Shaping a nanobody against the plasmid stabilization protein ParE

A lone phenylalanine sits on a short strand at the edge of this binding site, beside helices rich in acidic side chains. It belongs to the target, the plasmid stabilization system protein ParE from Bacteroidales, shown here as what may be a single domain. The binder is a 122-residue nanobody. All structures and outcomes are model predictions, and experiments might show something different.

Target sequence: MKIKFLIAAEEHLEDIYNSIAGTNEHAAVRLYNDFLDEIDRLRDFPLMAAVEPVLINEPQIFRGLIVKHNYKVIYYIKGDTVYIAAIWDCRQDPKTNRKKIK

Starting nanobody: EVQLQASGGGLVQAGGSLRLSCAASGSFLRIYYSAWYRQSPGKERELVAKSGRRGIIYADSVKGRFTISNDAAKNTVDLQMNSLKPEDTAVYYCNARFQSEGSPPDELDLVWGQGTQVTVSS

Predicted starting complex, target first:
Amino acid sequence: MKIKFLIAAEEHLEDIYNSIAGTNEHAAVRLYNDFLDEIDRLRDFPLMAAVEPVLINEPQIFRGLIVKHNYKVIYYIKGDTVYIAAIWDCRQDPKTNRKKIK
Amino acid sequence: EVQLQASGGGLVQAGGSLRLSCAASGSFLRIYYSAWYRQSPGKERELVAKSGRRGIIYADSVKGRFTISNDAAKNTVDLQMNSLKPEDTAVYYCNARFQSEGSPPDELDLVWGQGTQVTVSS
Repeated sequence: MKIKFLIAAEEHLEDIYNSIAGTNEHAAVRLYNDFLDEIDRLRDFPLMAAVEPVLINEPQIFRGLIVKHNYKVIYYIKGDTVYIAAIWDCRQDPKTNRKKIK
Repeated sequence: EVQLQASGGGLVQAGGSLRLSCAASGSFLRIYYSAWYRQSPGKERELVAKSGRRGIIYADSVKGRFTISNDAAKNTVDLQMNSLKPEDTAVYYCNARFQSEGSPPDELDLVWGQGTQVTVSS
């Protein structure tokens, strides 16, 4: 499978990094590494994450890959490509997270 | 199709310097993000440096010693490594997120280069 990032998802990753790096740069870098490692596994296991129930009514079939307990990588599959659409902090208001998709 | 080629690795004594280069080739419109990673035997791959629109990220272990830079004329992203230590010994990988020709501007391809070995002797 090929991996594509929507620009918004890259920006979400940078925002999460910056929010943690102000307090602990080592933890921020480690979390960034964990995101990239888990996303890279989607090349071989694109169906490893469950369909995201919050987005069940969307035109795309979105899946939510859990990373480090509190984060989800929101992605969908189209043809031979996995599209990384957003990164959710699961402790945030669901409305805020939904805006990252729409 | 875009390809990345990493080069510049080798054997160097502790305290020495190396410059790695990651050359992009193929049909693309622009590169948005580029990064260098490294992997030592028995360890997970780790971010070394990332360059993008919101600035540059360095791993704590390399801050002040390594510098990531872009050369738009050569379509390369380079990693200057100074004051090298034995613990910097690893295979170094580059990646990029770029807009392919014919793709929507908000969709970025992720491509990894082949690794280049850096060995730092004490």

Residues are numbered sequentially along each chain, without an antibody numbering scheme. Every swap is in the nanobody, and each step is made on and compared with the working design, the best one so far.

Q: What follows from Ile57Leu/Glu107Met, in CDR2 and CDR3 respectively?

A: Predicted affinity falls sharply, and the starting design stays. Ile57 rested against the target's Tyr17, while Glu107 formed a salt bridge with its Lys4 and lay against its Leu6 and Tyr83. The variant cannot be placed reliably, so its contacts are unknown. Lost charge or altered shape could be responsible, and neither swap can be singled out.

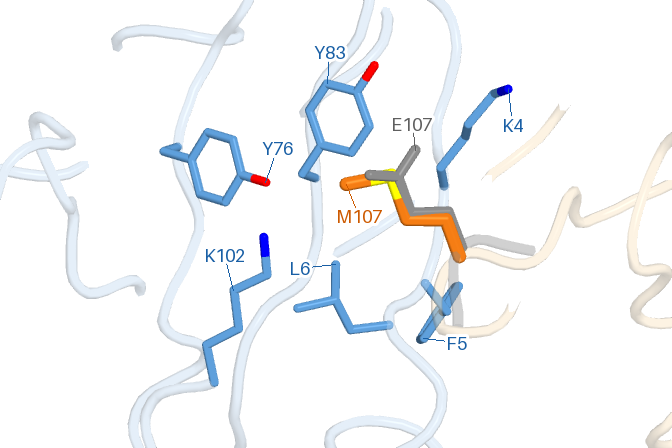
Glu107Met near the target's Lys4, Leu6 and Tyr83, with the old side chain gray, the new one orange and target residues blue. The close-ups each come from a single predicted structure, whose polar contacts are dashed; the discussion ignores those that don't recur across predictions.

Q: How does Leu108Ile, in CDR3, fare?

A: It is expected to be a far weaker binder and is dropped. Leu108 makes a backbone-to-backbone hydrogen bond with the target's Phe5 and leans on its Ile7. With isoleucine, no dependable complex emerges. The two side chains are similarly hydrophobic, so the difficulty may be shape: isoleucine branches right beside the backbone.

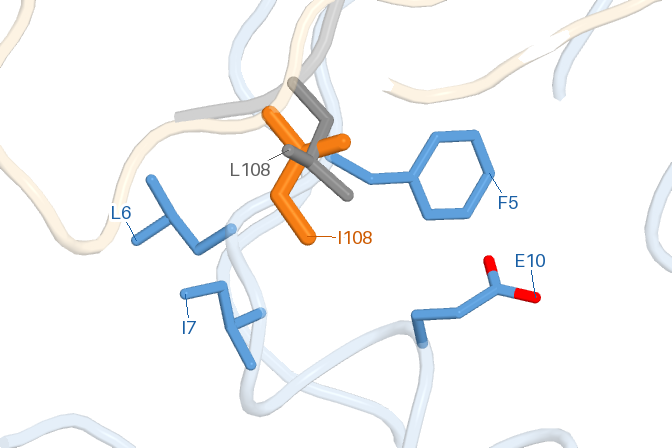
Leu108Ile with the target's Phe5, Leu6, Ile7 and Glu10.

Q: And Leu108Glu?

A: This is predicted to weaken binding greatly, so leucine stays. Again the binding arrangement is uncertain. A carboxylate would be a poor partner for the target's nonpolar Ile7, and it might also be repelled by the target's Glu10.

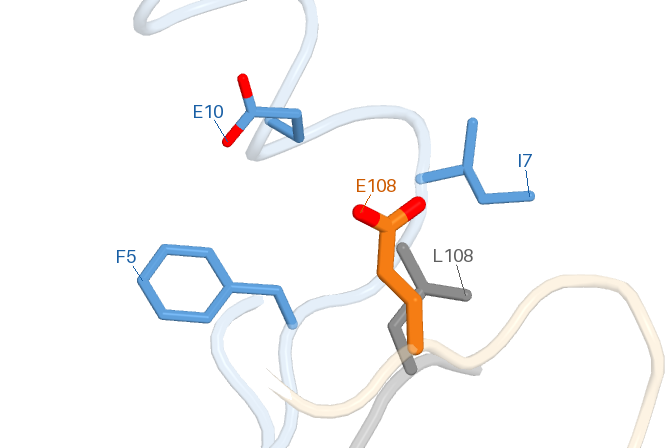
Leu108Glu with the target's Phe5, Ile7 and Glu10.

Q: What about Leu108Asn?

A: The nanobody is much less likely to bind, by the model, and the swap is discarded. There is no trustworthy structure to inspect. Asparagine has roughly leucine's outline but is polar. Together, the three replacements suggest that the spot beside the target's Ile7 needs both leucine's shape and its greasiness.

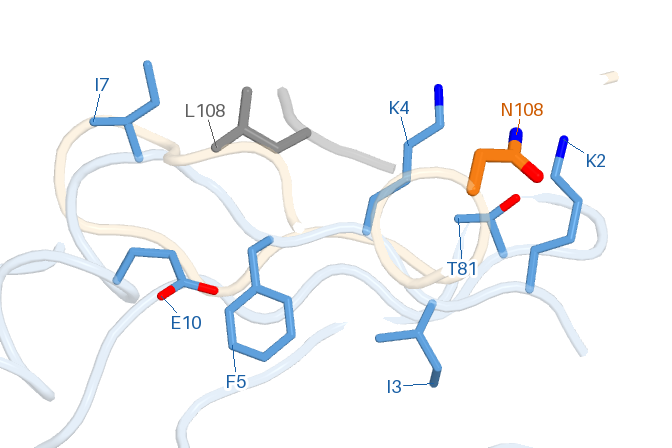
Leu108Asn, laid onto the earlier design's pose, with the target's Lys4, Phe5, Ile7 and Glu10.

Q: What does Asp109Glu, the next position along CDR3, do?

A: Predicted affinity rises, and this becomes the working design. Asp109 had a salt bridge with the target's Lys4, whereas the longer glutamate lies against that lysine. The nanobody also gains hydrogen bonds from Ser103 to Lys4 and from the Leu110 backbone to the target's Arg43, and its Leu47 meets the target's Val29. The extra methylene may let the loop settle better, outweighing the lost salt bridge.

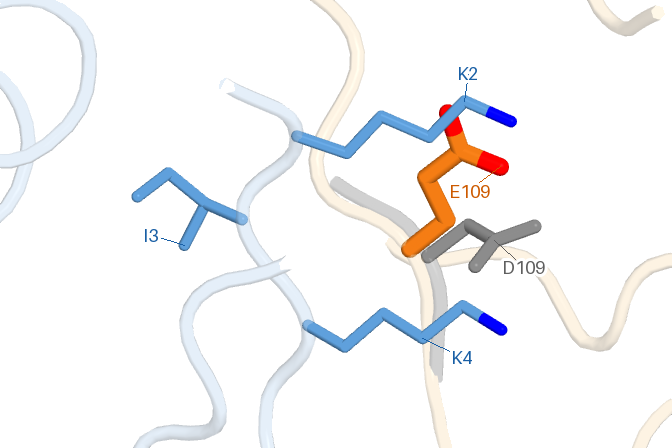
Asp109Glu with the target's Lys2, Ile3 and Lys4.

Q: How does Ser103Asn, also in CDR3, compare?

A: Predicted affinity is lower, and serine stays. Asparagine still hydrogen-bonds to the target's Lys4, but Glu109 no longer rests on that lysine, and the nanobody's Leu47 leaves the target's Val29. The larger neutral group may disturb its neighbours while offering nothing new.

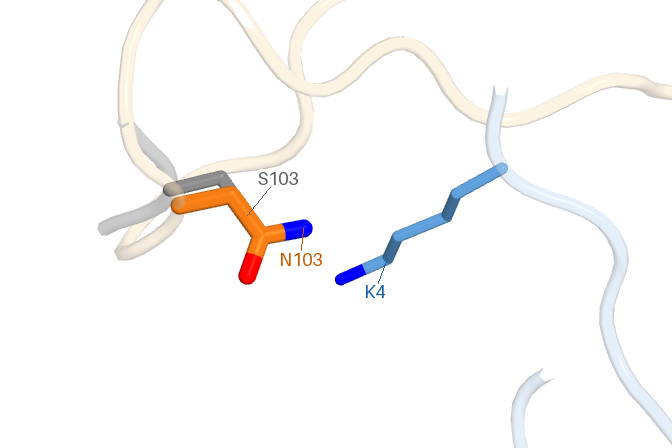
Ser103Asn with the target's Lys4.

Q: What comes of Asp106Phe, in CDR3?

A: The variant is expected to be a weaker binder and is set aside. Both residues make the same backbone-to-backbone hydrogen bond with the target's Ile7, and the ring finds no new partner. The contacts do not explain the decline.

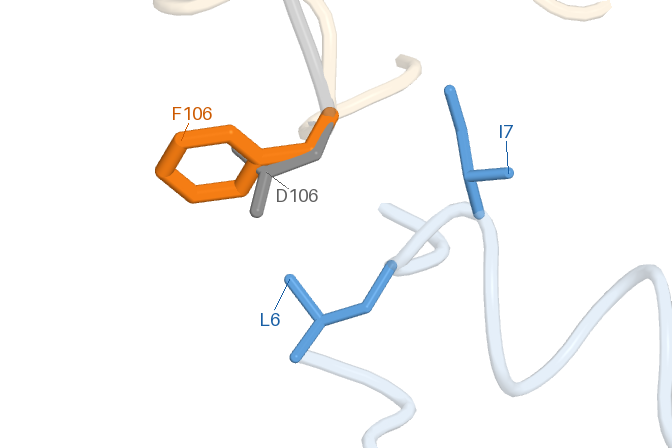
Asp106Phe with the target's Leu6 and Ile7.

Q: What happens with Leu110Val, late in CDR3?

A: It is predicted to weaken binding, so it is not kept. Like leucine, valine pairs its backbone with the target's Ile3 and touches both Ile3 and Phe5, but the backbone hydrogen bond to the target's Arg43 disappears. Elsewhere the nanobody's Asp60 meets the target's Glu25, and its Leu47 loses Val29. Valine may be too short to fill this hydrophobic patch.

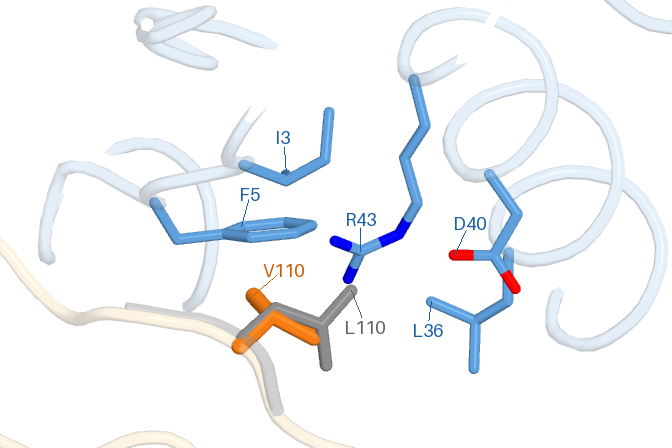
Leu110Val with the target's Ile3, Phe5, Leu36 and Arg43.

Q: And Leu110Arg?

A: Predicted affinity falls steeply, and the working design is unchanged. No reliable docking is found. Arginine has length, but it would bring a positive charge to the target's nonpolar Ile3 and Phe5, close to its Arg43, which probably makes it a poor fit.

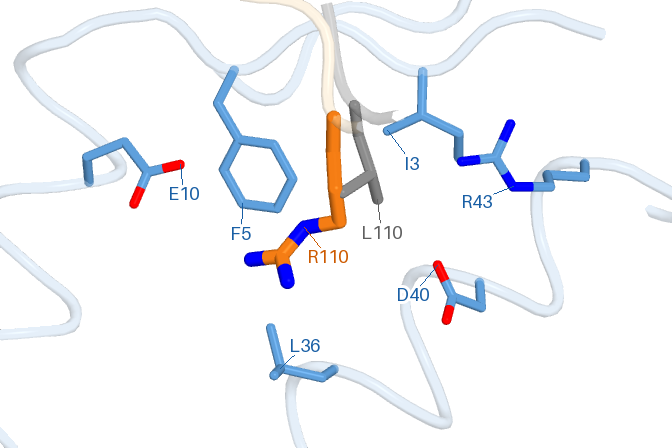
Leu110Arg with the target's Ile3, Phe5, Leu36, Asp40 and Arg43.

Q: What is the effect of Ser103Asp/Leu110Met?

A: The pair is predicted to strengthen binding, and both swaps are carried forward. Asp103 turns a hydrogen bond with the target's Lys4 into a salt bridge, which asparagine could not do. Met110 keeps all of leucine's contacts and also reaches the target's Leu36, as suits a long, flexible, nonpolar chain. Either swap, or both, could account for the gain.

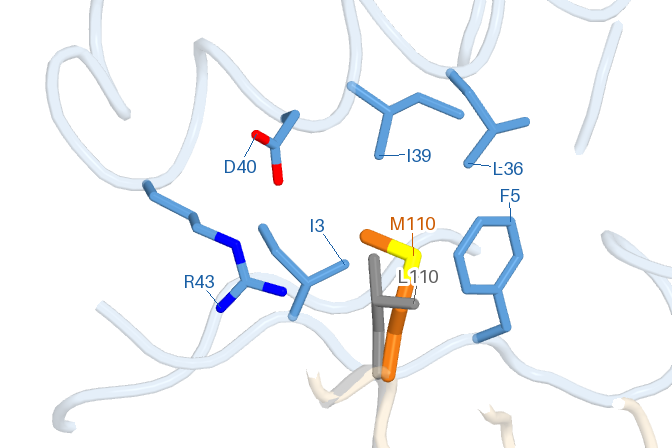
Leu110Met with the target's Ile3, Phe5, Leu36, Ile39 and Arg43.

Q: How does Glu107Gln, in CDR3, turn out?

A: Predicted affinity is about the same, and glutamate stays. Either side chain lies against the target's Leu6 and Tyr83. In this working design Glu107 no longer has its salt bridge to the target's Lys4, so its size probably matters more than its charge.

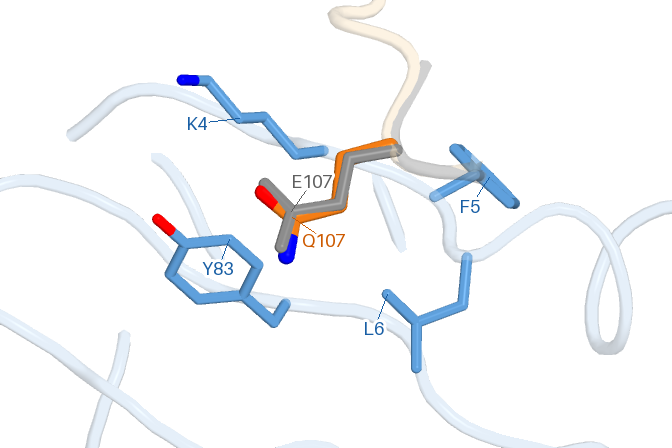
Glu107Gln with the target's Lys4, Leu6 and Tyr83.

Q: What about Tyr58Arg/Pro105Ile, in CDR2 and CDR3?

A: The nanobody is about as likely to bind as before, by the model, and neither swap is adopted. Tyr58 only grazes the target's Val29, and arginine grazes Val29 and Glu25 without forming a salt bridge. Proline and isoleucine at 105 each just brush the target's Ile7. Both positions seem peripheral.

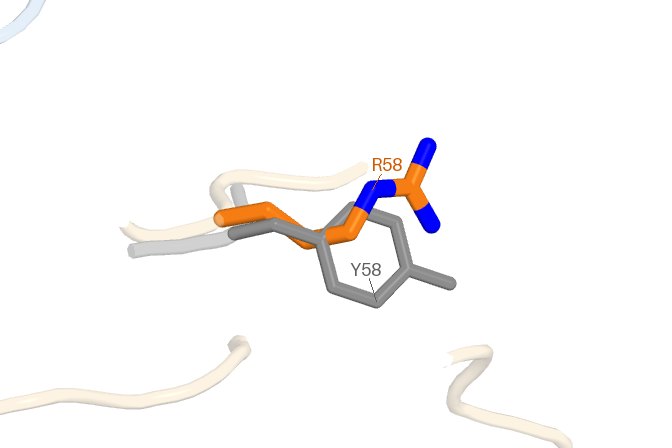
Tyr58Arg, with no target residue close enough to be drawn.

Q: What does Asp106His/Glu109Gly do to the design?

A: Predicted affinity falls, and the pair is dropped. His106 keeps the backbone bond to the target's Ile7, but glycine has no side chain to lay against the target's Lys4. Next door, Met110 loses the target's Leu36 and Arg43, while the nanobody's Arg54 trades a salt bridge with the target's Glu14 for a backbone hydrogen bond. Glycine may loosen the loop, though histidine could share the blame.

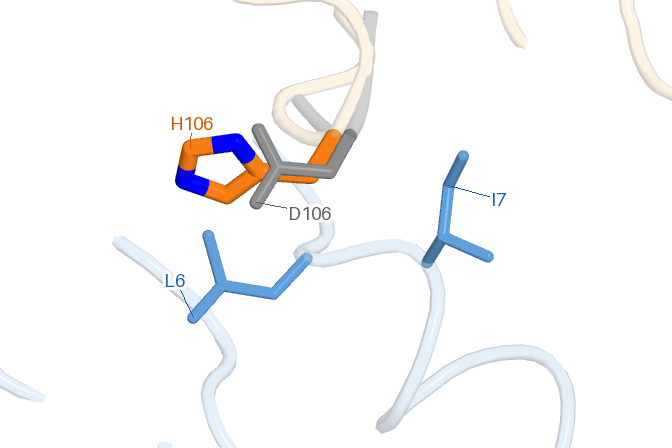
Asp106His with the target's Leu6 and Ile7.

Q: What follows from Ser100Leu, in CDR3?

A: The variant is expected to be a stronger binder and becomes the working design. Neither serine nor leucine makes a lasting contact with the target, and the only interface change is that Glu107 slips off the target's Leu6. The contacts leave the gain unexplained, though an effect on the loop's shape is conceivable.

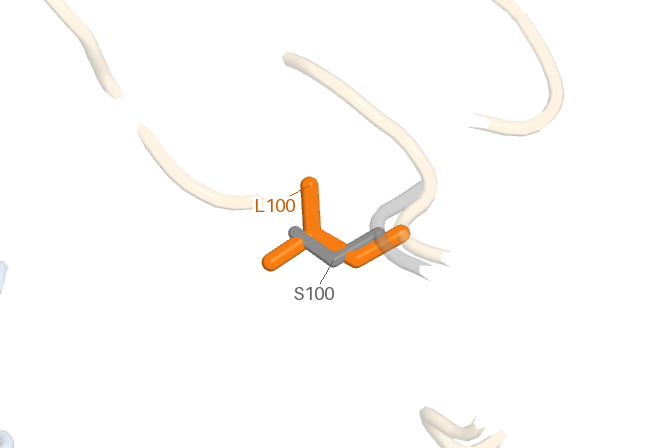
Ser100Leu, with no target residue near enough to be drawn.

Q: How does Ala59Leu, in CDR2, compare?

A: Predicted affinity hardly moves, so alanine stays. Both residues merely skim the target's Val29. Added hydrophobic bulk seems to bring little when it finds no surface to settle against.

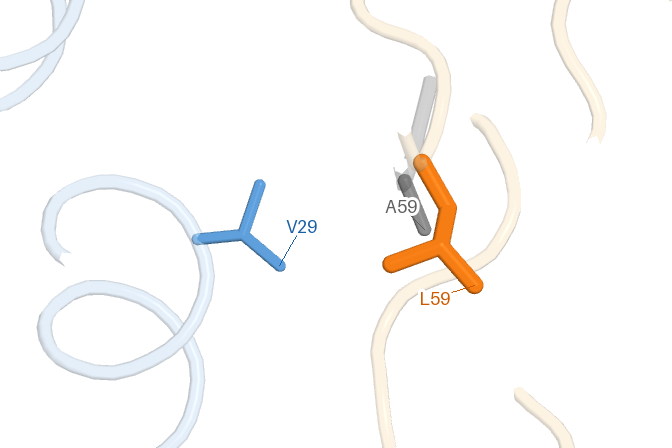
Ala59Leu with the target's Val29.

Q: What comes of Arg97Ser/Asp106Ser, both in CDR3?

A: Predicted affinity is far lower, and both swaps are discarded. Arg97 lay against the target's Phe5 and formed a salt bridge with its Glu10, which serine scarcely reaches. Ser106 keeps the backbone bond to the target's Ile7. The nanobody's Lys50 gains a hydrogen bond to the target's Tyr32 but loses its salt bridge with Glu14. Losing the arginine is the likelier cause, although this step does not isolate it.

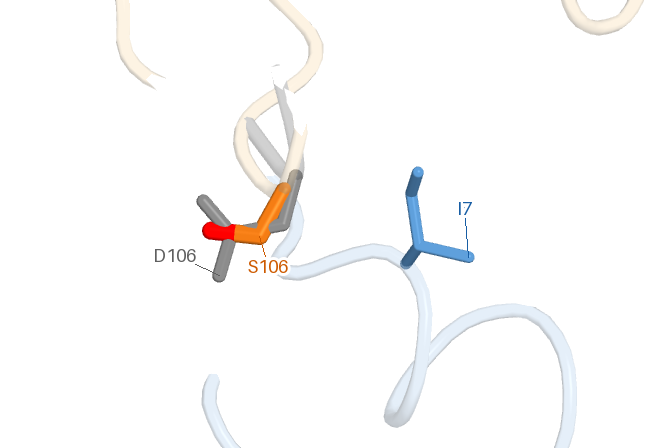
Asp106Ser with the target's Ile7.

Q: And Arg54Met/Arg97Tyr, in CDR2 and CDR3?

A: The nanobody is less likely to bind, by the model, so both arginines stay. Arg54 touched the target's Glu11 and Glu14 and formed salt bridges with Glu11 and Asp15. Methionine makes only a backbone hydrogen bond to Glu14, though the nanobody's Arg53 steps in to engage all three acids. Tyr97 touches the target's Phe5 and Glu10 but cannot form a salt bridge. That uncompensated loss may matter more, but the swaps cannot be separated.

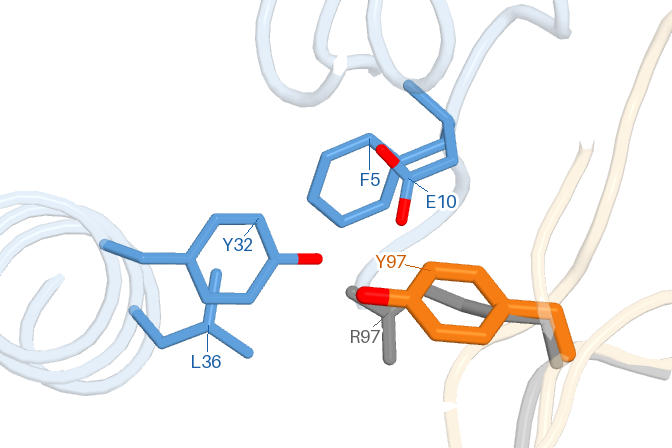
Arg97Tyr with the target's Phe5, Glu10, Tyr32 and Leu36.

Q: What is the effect of Lys50His/Asp106Trp, in CDR2 and CDR3?

A: Predicted affinity is essentially unchanged, and the working design stands. His50 gives up lysine's salt bridges with the target's Glu10 and Glu14, but stays against its Tyr32 and adds a hydrogen bond there. Trp106 keeps the backbone bond to the target's Ile7. The nanobody's Arg53 and Arg54 gain backbone hydrogen bonds to Glu14, its Ile57 meets Tyr32, and its Glu44 moves away from the target's like-charged Asp34. Gains and losses may cancel.

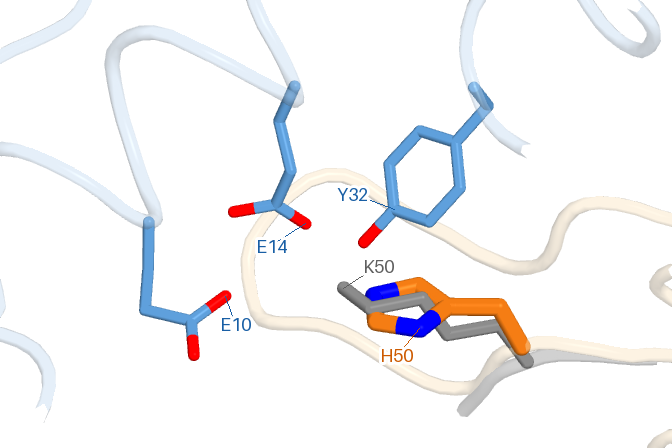
Lys50His with the target's Glu10, Glu14 and Tyr32.

Q: How does Arg30Gly/Arg54Thr, in CDR1 and CDR2, fare?

A: Predicted affinity is higher, and both swaps are kept. Position 30 has no persistent target contact before or after. Thr54 surrenders arginine's salt bridges with the target's Glu11 and Asp15, but makes a backbone hydrogen bond to Glu14 and a hydrogen bond to Asn18. The nanobody's Tyr33 now touches and hydrogen-bonds to Glu14, and its Arg53 meets Glu11. Meanwhile its own Tyr32 leaves the target's Ile7, and its Lys50 loses the Glu14 salt bridge. A small polar residue may suit position 54 when Arg53 can serve the acids, but Gly30 could also contribute.

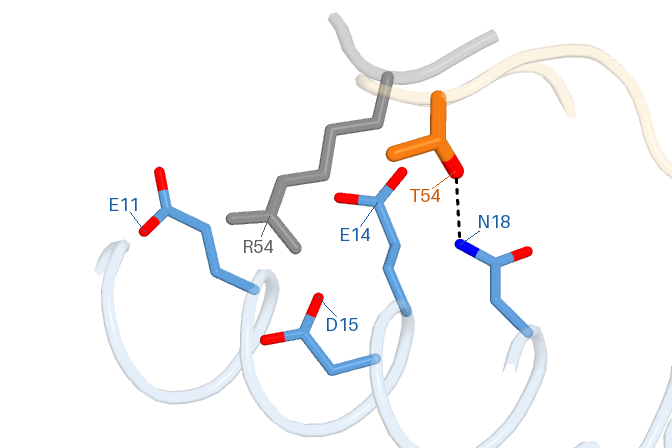
Arg54Thr with the target's Glu11, Glu14, Asp15 and Asn18.

The best design overall carries Arg30Gly/Arg54Thr/Ser100Leu/Ser103Asp/Asp109Glu/Leu110Met. It is expected to be a far stronger binder than the starting nanobody, and its interface is modelled with confidence.

Final nanobody: EVQLQASGGGLVQAGGSLRLSCAASGSFLGIYYSAWYRQSPGKERELVAKSGRTGIIYADSVKGRFTISNDAAKNTVDLQMNSLKPEDTAVYYCNARFQLEGDPPDELEMVWGQGTQVTVSS

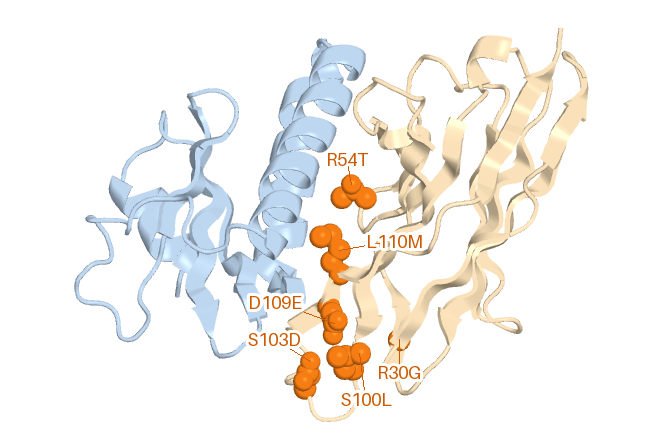
The whole final complex, with the target pale blue, the nanobody pale orange and side chains that differ from the start as orange spheres.

The predictions favor a CDR3 that runs along the target's N-terminal strand, with the backbones of nanobody residues 106, 108 and 110 bonded to Ile7, Phe5 and Ile3. They favor leucine at 108 and a long nonpolar side chain at 110, where methionine covers the target's Ile3, Phe5 and Leu36. Around the target's Lys4, the preferred design has glutamate at 109 and aspartate at 103, while 107 accepts glutamate or glutamine.

On the helices, the predictions favor keeping the nanobody's Arg97 paired with the target's Glu10. Its Arg53 and Tyr33 serve the acids around Glu14, leaving room for a small polar residue at 54. The framework contributes too, although these positions were never varied: Arg45 and Trp112 meet the target's Asp40, Leu47 its Tyr32, and Lys63 its Glu25.

The predictions argue against polar or beta-branched residues at 108, and against a short or positively charged one at 110. They also disfavor asparagine at 103, phenylalanine at 106, and the paired swaps that remove Arg97 or the side chain at 109. The replacements tried at the fringe positions 58, 59 and 105 offer no predicted gain.